The target is a winged helix-turn-helix transcriptional regulator from Microbacterium.

Target sequence: MASMPDDSSDLLADLVKTIGLSASRVGIIRIAYRDGQVTADQLMDQLGIARSTLTFHIKPLVDAGILIPEMDPTRAGKASGFNRLIWWVDRDAVDQRLHCITALITGN

Starting minibinder sequence: DRAMRRVLRAFQSGPRDFMRLVRRMNRERARQAAGVAAGASEGQQAEDAASNAKSDRKLRRMQRSLVSMLRRIRDYLFHQ

Predicted complex (target, then binder):
């Protein structure tokens, strides 16, 4: 914890928002980890959510390094780019963020 | 499917409870700092110390609850 309290509060809010503020984001991570790799159609179908809702939640998870996007090589050069993407979960990124939140809560 | 919905609902409720507890902790720390700054007599200092100890135990209980919620979230993410 080298940063000042204001920086710690901003980091905590970002971490909580990324992990803890949406059942959809938890569902995305859970399904992607269970299946190893997932497409948008699989996530929309299993979670029962619209494409716009999925897009809204995917971006923060990718920005945080929790979901890793890759272009599905079997779909390269085909239709919508979003439908050509697959995602997988970097478990260490999730664990690190949860560890950081825990340290901030306890003052360690 | 029904069990899954219950867990997802509990998880969604947990993040809001988490932020509520964090805000409460910040208010409690500010209150304790204000009490120290007020400068008290020895009798008042003893009463303030007892009040701070009670507040610290309450804060630690809240912290343990938040950490427990985070552990439950992690388990739910990775253990099917």
């Amino acid at each position: 914890m080298a940063s000042m309290p204001d920086d710690s509060s901003d980091l905590l809010a970002d971490l909580v928002k990324t992990i803890g503020l949406s059942a959809s984001r938890v569902g995305i991570i859970r399904i992607a980890y269970r299946d190893g790799q997932v497409t948008a159609d699989q996530l929309m179908d299993q979670l029962g959510i619209a494409r716009s809702t999925l897009t809204f939640h995917i971006k923060p998870l990718v920005d945080a390094g929790i979901l890793i996007p890759e272009m599905d090589p079997t779909r390269a050069g085909k239709a919508s780019g979003f439908n050509r993407l697959i995602w997988w979960v970097d478990r260490d990124a999730v664990d690190q963020r949860l560890h950081c939140i825990t340290a901030l809560i306890t003052g360690n | 499917d029904r069990a899954m919905r219950r867990v997802l609902r509990a998880f969604q409720s947990g993040p809001r409870d988490f932020m509520r507890l964090v805000r409460r902790m910040n208010r409690e720390r500010a209150r304790q700092a204000a009490g120290v700054a007020a400068g008290a007599s020895e009798g008042q200092q003893a009463e303030d110390a007892a009040s701070n100890a009670k507040s610290d135990r309450k804060l630690r209980r809240m912290q343990r609850s938040l950490v427990s919620m985070l552990r439950r979230i992690r388990d739910y993410l990775f253990h099917q």

Every structure and outcome here is a computed prediction, with no measurement behind it.

The first candidate carries M19→R, replacing a methionine in the binder's first helix that rests against the target's V16. Might it be expected to bind more poorly than the starting design?

Prediction: No, binding should be similar. The binder shifts position and R19 finds no lasting partner, so the methionine's contact seems dispensable. The starting design remains the reference, the best design so far and the base for further edits.

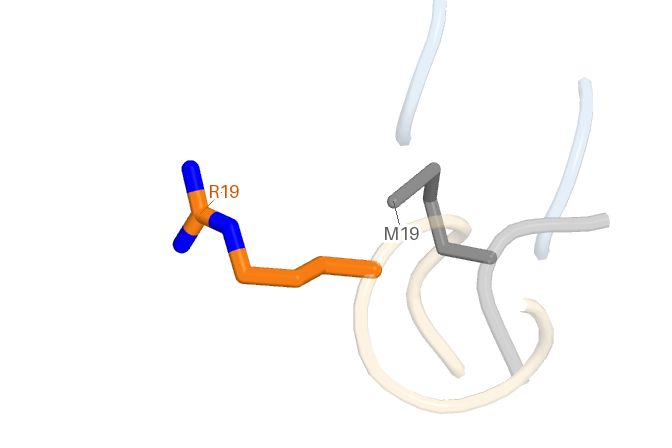
M19→R, with the old binder overlaid on the new pose, the old side chain gray and the new one orange; target residues, blue in close-ups, are too distant to appear. Throughout, dashed lines are the polar contacts of just the one model drawn; the description keeps to bonds found in a majority of the models.

The next candidate combines M19→R/N26→Q/L77→M. In the first helix, M19 touches target V16 and N26 has no stable contact; in the second, L77 lies against target V26 and I29. Is this an improvement or a regression over the reference?

Prediction: An improvement in modelled binding, and all three edits enter the reference. R19 now lies against target V16 and hydrogen-bonds to the backbone of target L21. Q26 hydrogen-bonds to the side chain and backbone of target S9, while M77 keeps the leucine's partners. Glutamine's extra reach may help, but no single edit can take the credit, and M19→R alone brings no gain.

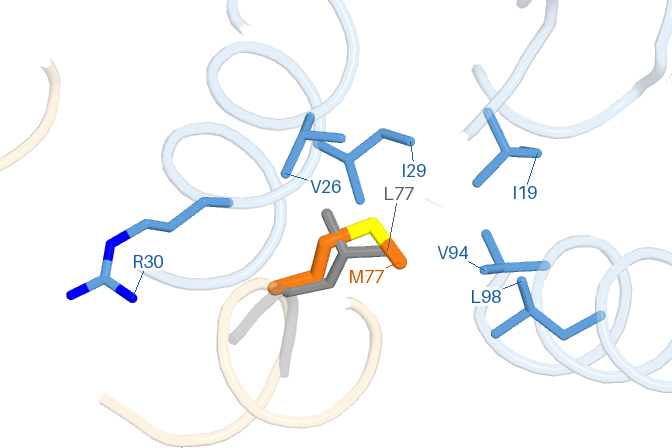
L77→M among target residues I19, V26, I29, R30, V94 and L98.

Q12→N shortens a first-helix side chain that has no consistent contact in the reference. What is its impact on binding strength?

Prediction: Computed binding strength increases, making this the reference. N12 hydrogen-bonds to the backbone of target L21, and the pose adjusts. Binder L8 and F11 both gain contact with target L21, while some contacts go, including binder F18 with target I105. The shorter amide may let this end of the helix settle closer to the target's loop.

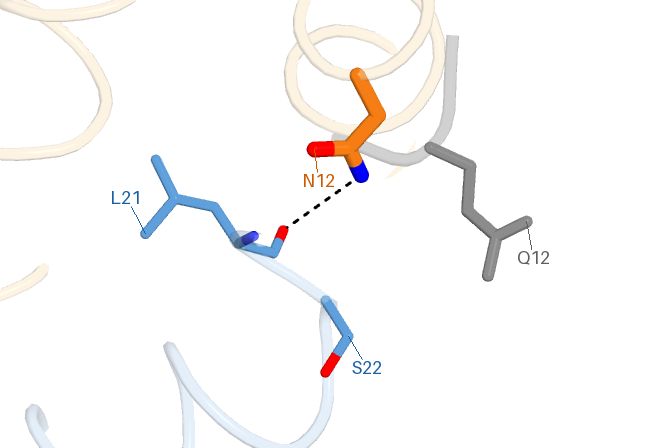
Q12→N beside target L21 and S22, with the old binder overlaid on the new pose.

F11→Y/Y76→R/M77→P involves both helices. Binder F11 touches target L21, Y76 lies against target V26 and R30 with a backbone hydrogen bond to the latter, and M77 meets target V26 and I29. Should we expect poorer binding?

Prediction: Yes, far poorer binding is expected, and the edits are dropped. The candidate cannot be placed reliably on the target, so there are no new contacts to read. Proline could disrupt the end of the second helix, arginine brings positive charge near target R30, and tyrosine adds a hydroxyl at a nonpolar contact. Any of these might contribute.

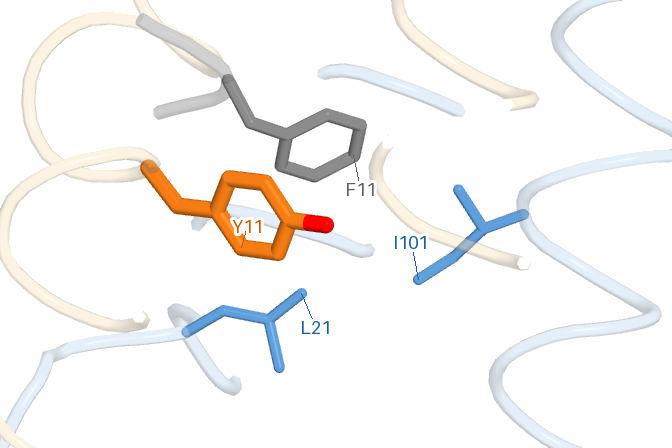
F11→Y near target L21 and I101, with the candidate overlaid on the earlier pose.

S51→A removes a hydroxyl from a second-helix residue with no regular partner on the target. In terms of binding, is that a step forward or back?

Prediction: Neither; it is predicted to perform on par, and the reference stands. A51 also stays off the interface. Elsewhere, binder F18 regains target I105 and binder Q80 loses a hydrogen bond to target R30, with no evident net effect.

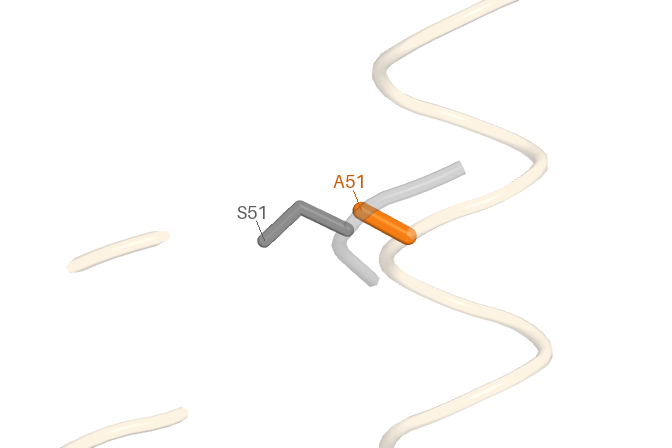
S51→A, with no target residue near enough to show.

M25→F puts an aromatic ring in the first helix, where methionine touches M4 near the target's N-terminus. How does this affect binding strength?

Prediction: Modelled binding strength decreases, so M25 stays. F25 meets target I105 instead, and the binder moves. Despite some new contacts, binder L8 loses target L21 and V26, and binder F11 also loses target L21. The rigid ring seems to favor a placement that sacrifices hydrophobic packing further along the helix.

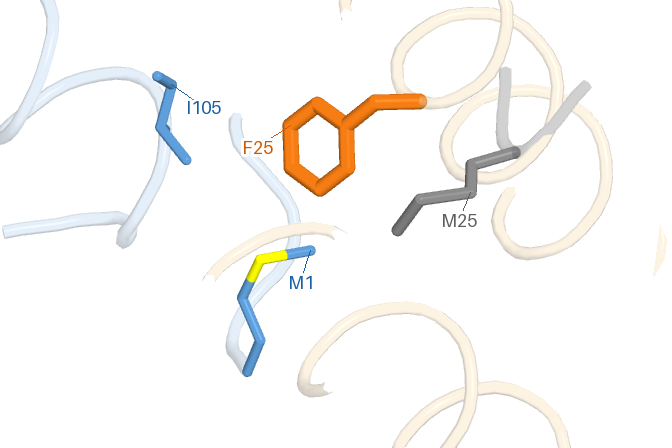
M25→F with target M1 and I105, the old binder overlaid on the new pose.

One helical turn along, binder R29 also rests against target M4. Might an R29→F candidate bind more poorly?

Prediction: Yes, much poorer binding is expected, and the edit is discarded. F29 finds no stable partner. In the altered pose, binder L8 leaves target L21 and binder P15 leaves target L12 and V16, although binder V67 gains target T102. The cost may come from this wider rearrangement, but the contacts do not show why the ring would cause it.

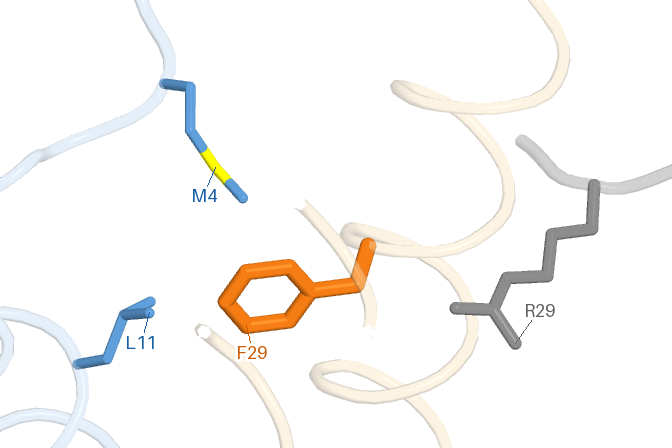
R29→F near target M4 and L11, with the old binder overlaid on the new pose.

L70→F enlarges a second-helix residue that sits against target L98 and I101. Is it an improvement or a regression?

Prediction: A large regression in predicted binding, so L70 is kept. F70 only grazes target L98 and T102, and the pose changes. On the other helix, binder F18 loses target S9 and L12, and binder R19 loses target D10. Both side chains are hydrophobic, so shape is the likely problem: a broad, flat ring may not fit where branched leucine does.

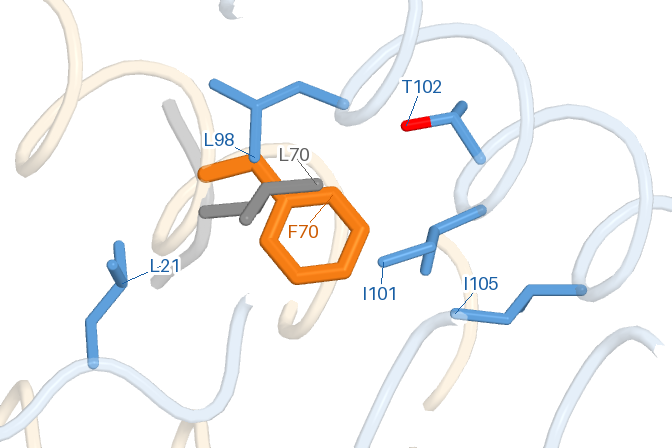
L70→F among target L21, L98, I101, T102 and I105.

P15→L replaces a proline inside the first helix, facing target L12, A13 and V16. What happens to binding strength?

Prediction: It is computed to increase, and this candidate becomes the reference. L15 nestles against target L12 and V16. Binder F11 and F18 gain contact with target I105, and binder R19 hydrogen-bonds to the backbone of target S9, while some packing on target S9 and D10 is lost. Leucine probably suits this nonpolar patch, and it also restores the backbone NH that a regular helix uses for hydrogen bonding.

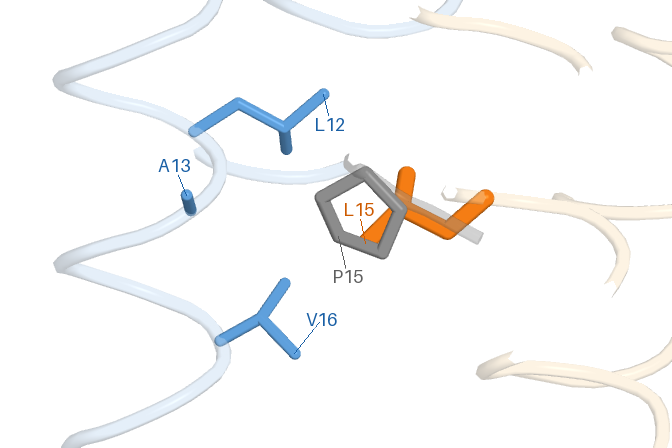
P15→L facing target L12, A13 and V16.

G35→A adds a methyl group late in the first helix, where glycine makes no sustained contact. Might binding suffer?

Prediction: No, it should be similar, and the reference keeps G35. A35 does not engage the target either. Alanine generally favors helices more than glycine does, but no benefit shows here.

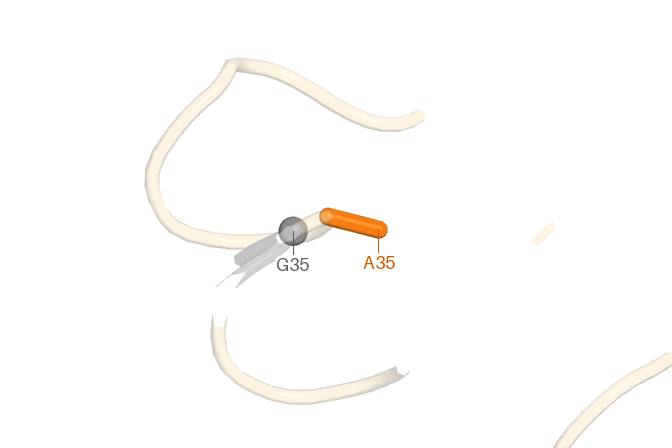
G35→A, with no target residue within drawing range.

S51→A returns, now on the reference containing L15, where the serine still has no target partner. Is it an improvement or a regression in this setting?

Prediction: Neither; modelled binding is on par, and the edit is left behind. A51 gains no contact, consistent with a position outside the binding surface.

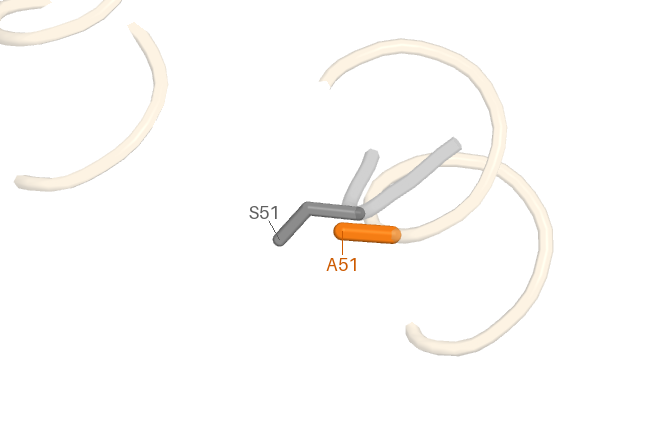
S51→A in the L15 design, with no target residue close enough to draw.

D1→S removes a negative charge at the binder's N-terminus, which has no persistent contact with the target. What is the impact on binding strength?

Prediction: Expected binding strength is essentially unaffected, so D1 stays. S1 likewise has no partner. Binder R19 loses a hydrogen bond to target S9, apparently at little cost.

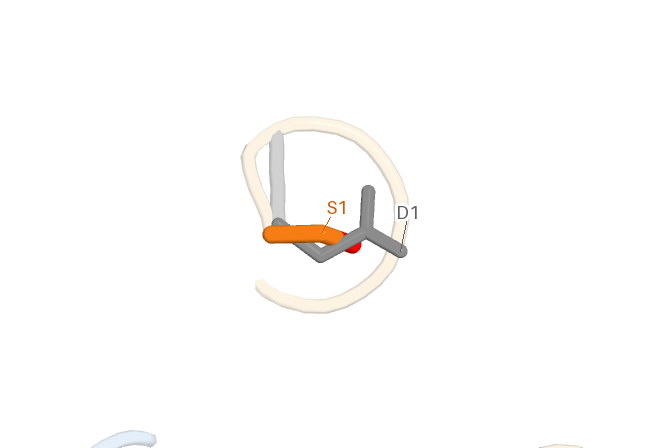
D1→S, with no target residue nearby to show.

L21→F changes the binder's own L21, a first-helix residue with no settled target contact. Should this candidate bind more poorly?

Prediction: No, similar binding is expected, and the reference is unchanged. F21 also stays clear of the target, so the ring is probably tolerated because it need not fit into the interface.

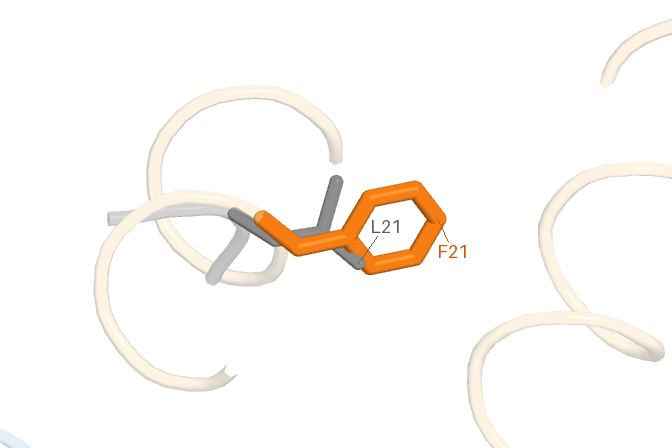
Binder L21→F, with the target too distant to be drawn.

Q63→F/F78→V/H79→V alters the second helix and its tail. Binder Q63 touches target I105 and hydrogen-bonds to its backbone, F78 lies against target Y33, R91 and V94, and H79 just brushes target R30. Is the combination a gain or a loss?

Prediction: A large loss in computed binding, and none of the edits is kept. No dependable bound arrangement emerges. Phenylalanine cannot make glutamine's side-chain hydrogen bond, and valine is both smaller than F78 and less suited to a helix. These are plausible causes, but their effects cannot be separated.

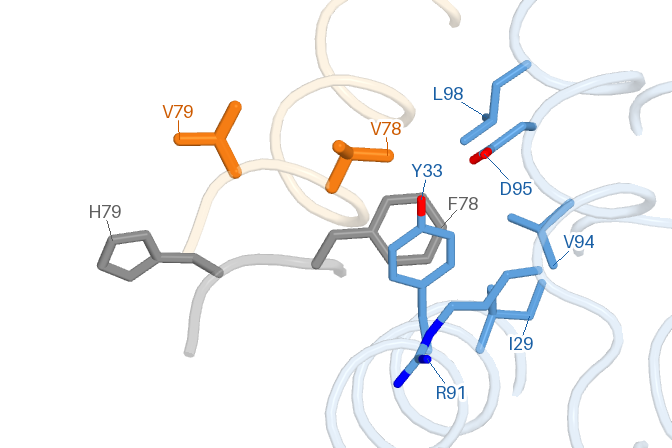
F78→V/H79→V with target I29, Y33, R91, V94, D95 and L98.

D17→E lengthens an acidic first-helix side chain that has no regular target contact. How does binding strength respond?

Prediction: It stays about the same in the model, and D17 is retained. E17 keeps the charge, and its added reach finds no partner.

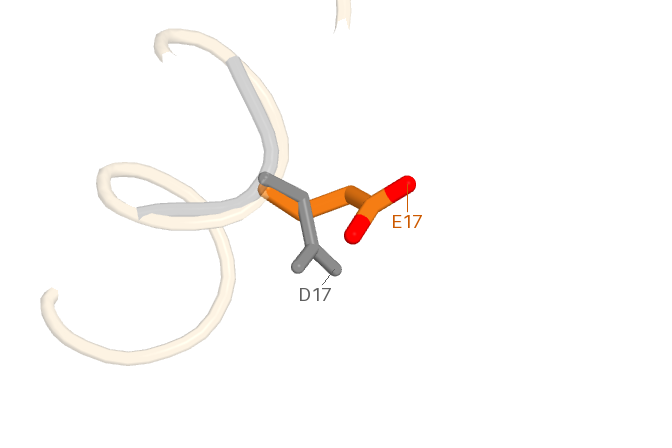
D17→E, with no target residue close enough to appear.

R29→P puts proline in the first helix, replacing the arginine that touches target M4. Might this candidate be expected to bind more poorly?

Prediction: No, binding should be similar, and the reference keeps R29. P29 has no lasting target contact, which suggests the arginine's contact is dispensable. The penalty for R29→F therefore more likely reflects something about phenylalanine than the loss of arginine.

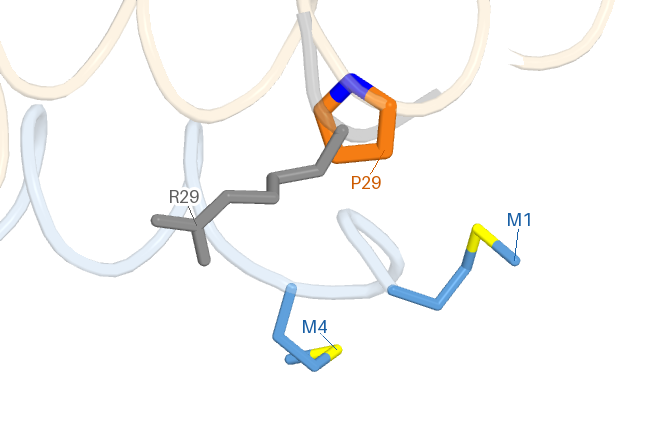
R29→P near target M1 and M4.

The best design overall carries Q12→N/P15→L/M19→R/N26→Q/L77→M. It is predicted to bind far better than the starting design, with a confidently modelled interface.

Final sequence: DRAMRRVLRAFNSGLRDFRRLVRRMQRERARQAAGVAAGASEGQQAEDAASNAKSDRKLRRMQRSLVSMLRRIRDYMFHQ

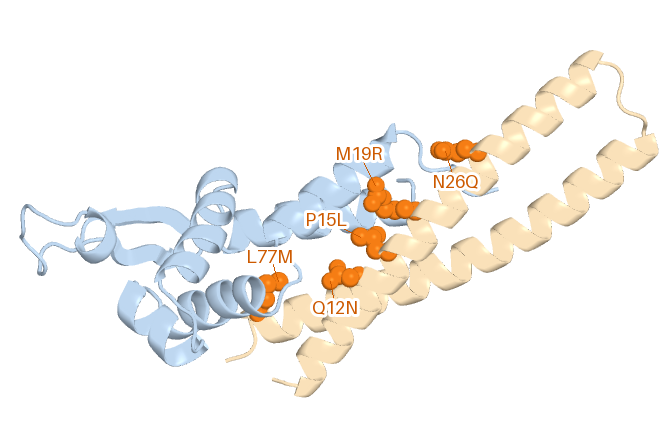
The final complex, with the target pale blue, the binder pale orange and the side chains that differ from the start as orange spheres.

The predictions favor a binder that presents hydrophobic side chains from both helices, supported by well-placed hydrogen bonds. On the first helix, L8, F11, L15 and F18 cover a surface formed by target L12, V16, L21, V26 and I105. Single edits support leucine over proline at binder position 15, and the shorter amide of asparagine at position 12, where it meets the backbone of target L21. Longer polar side chains appear to suit the target's N-terminal region: binder R19 hydrogen-bonds to target S9 and forms a salt bridge with target D10, while binder Q26 hydrogen-bonds to target P5 and D6. Their predicted benefit is seen only together with M77.

On the second helix, the predictions favor leucine at position 70, against target L98 and I101. They also favor keeping the polar Q63 beside target I105, and the aromatic and nonpolar group of Y76, M77 and F78 against target V26, I29, R30, Y33 and V94, though that evidence comes from combined edits.

The choices to avoid are phenylalanine at binder positions 25, 29 and 70, each of which shifts the pose and weakens predicted binding, and the combinations F11→Y/Y76→R/M77→P and Q63→F/F78→V/H79→V. The edits tried away from the interface, at binder positions 1, 17, 21, 35 and 51, make little predicted difference.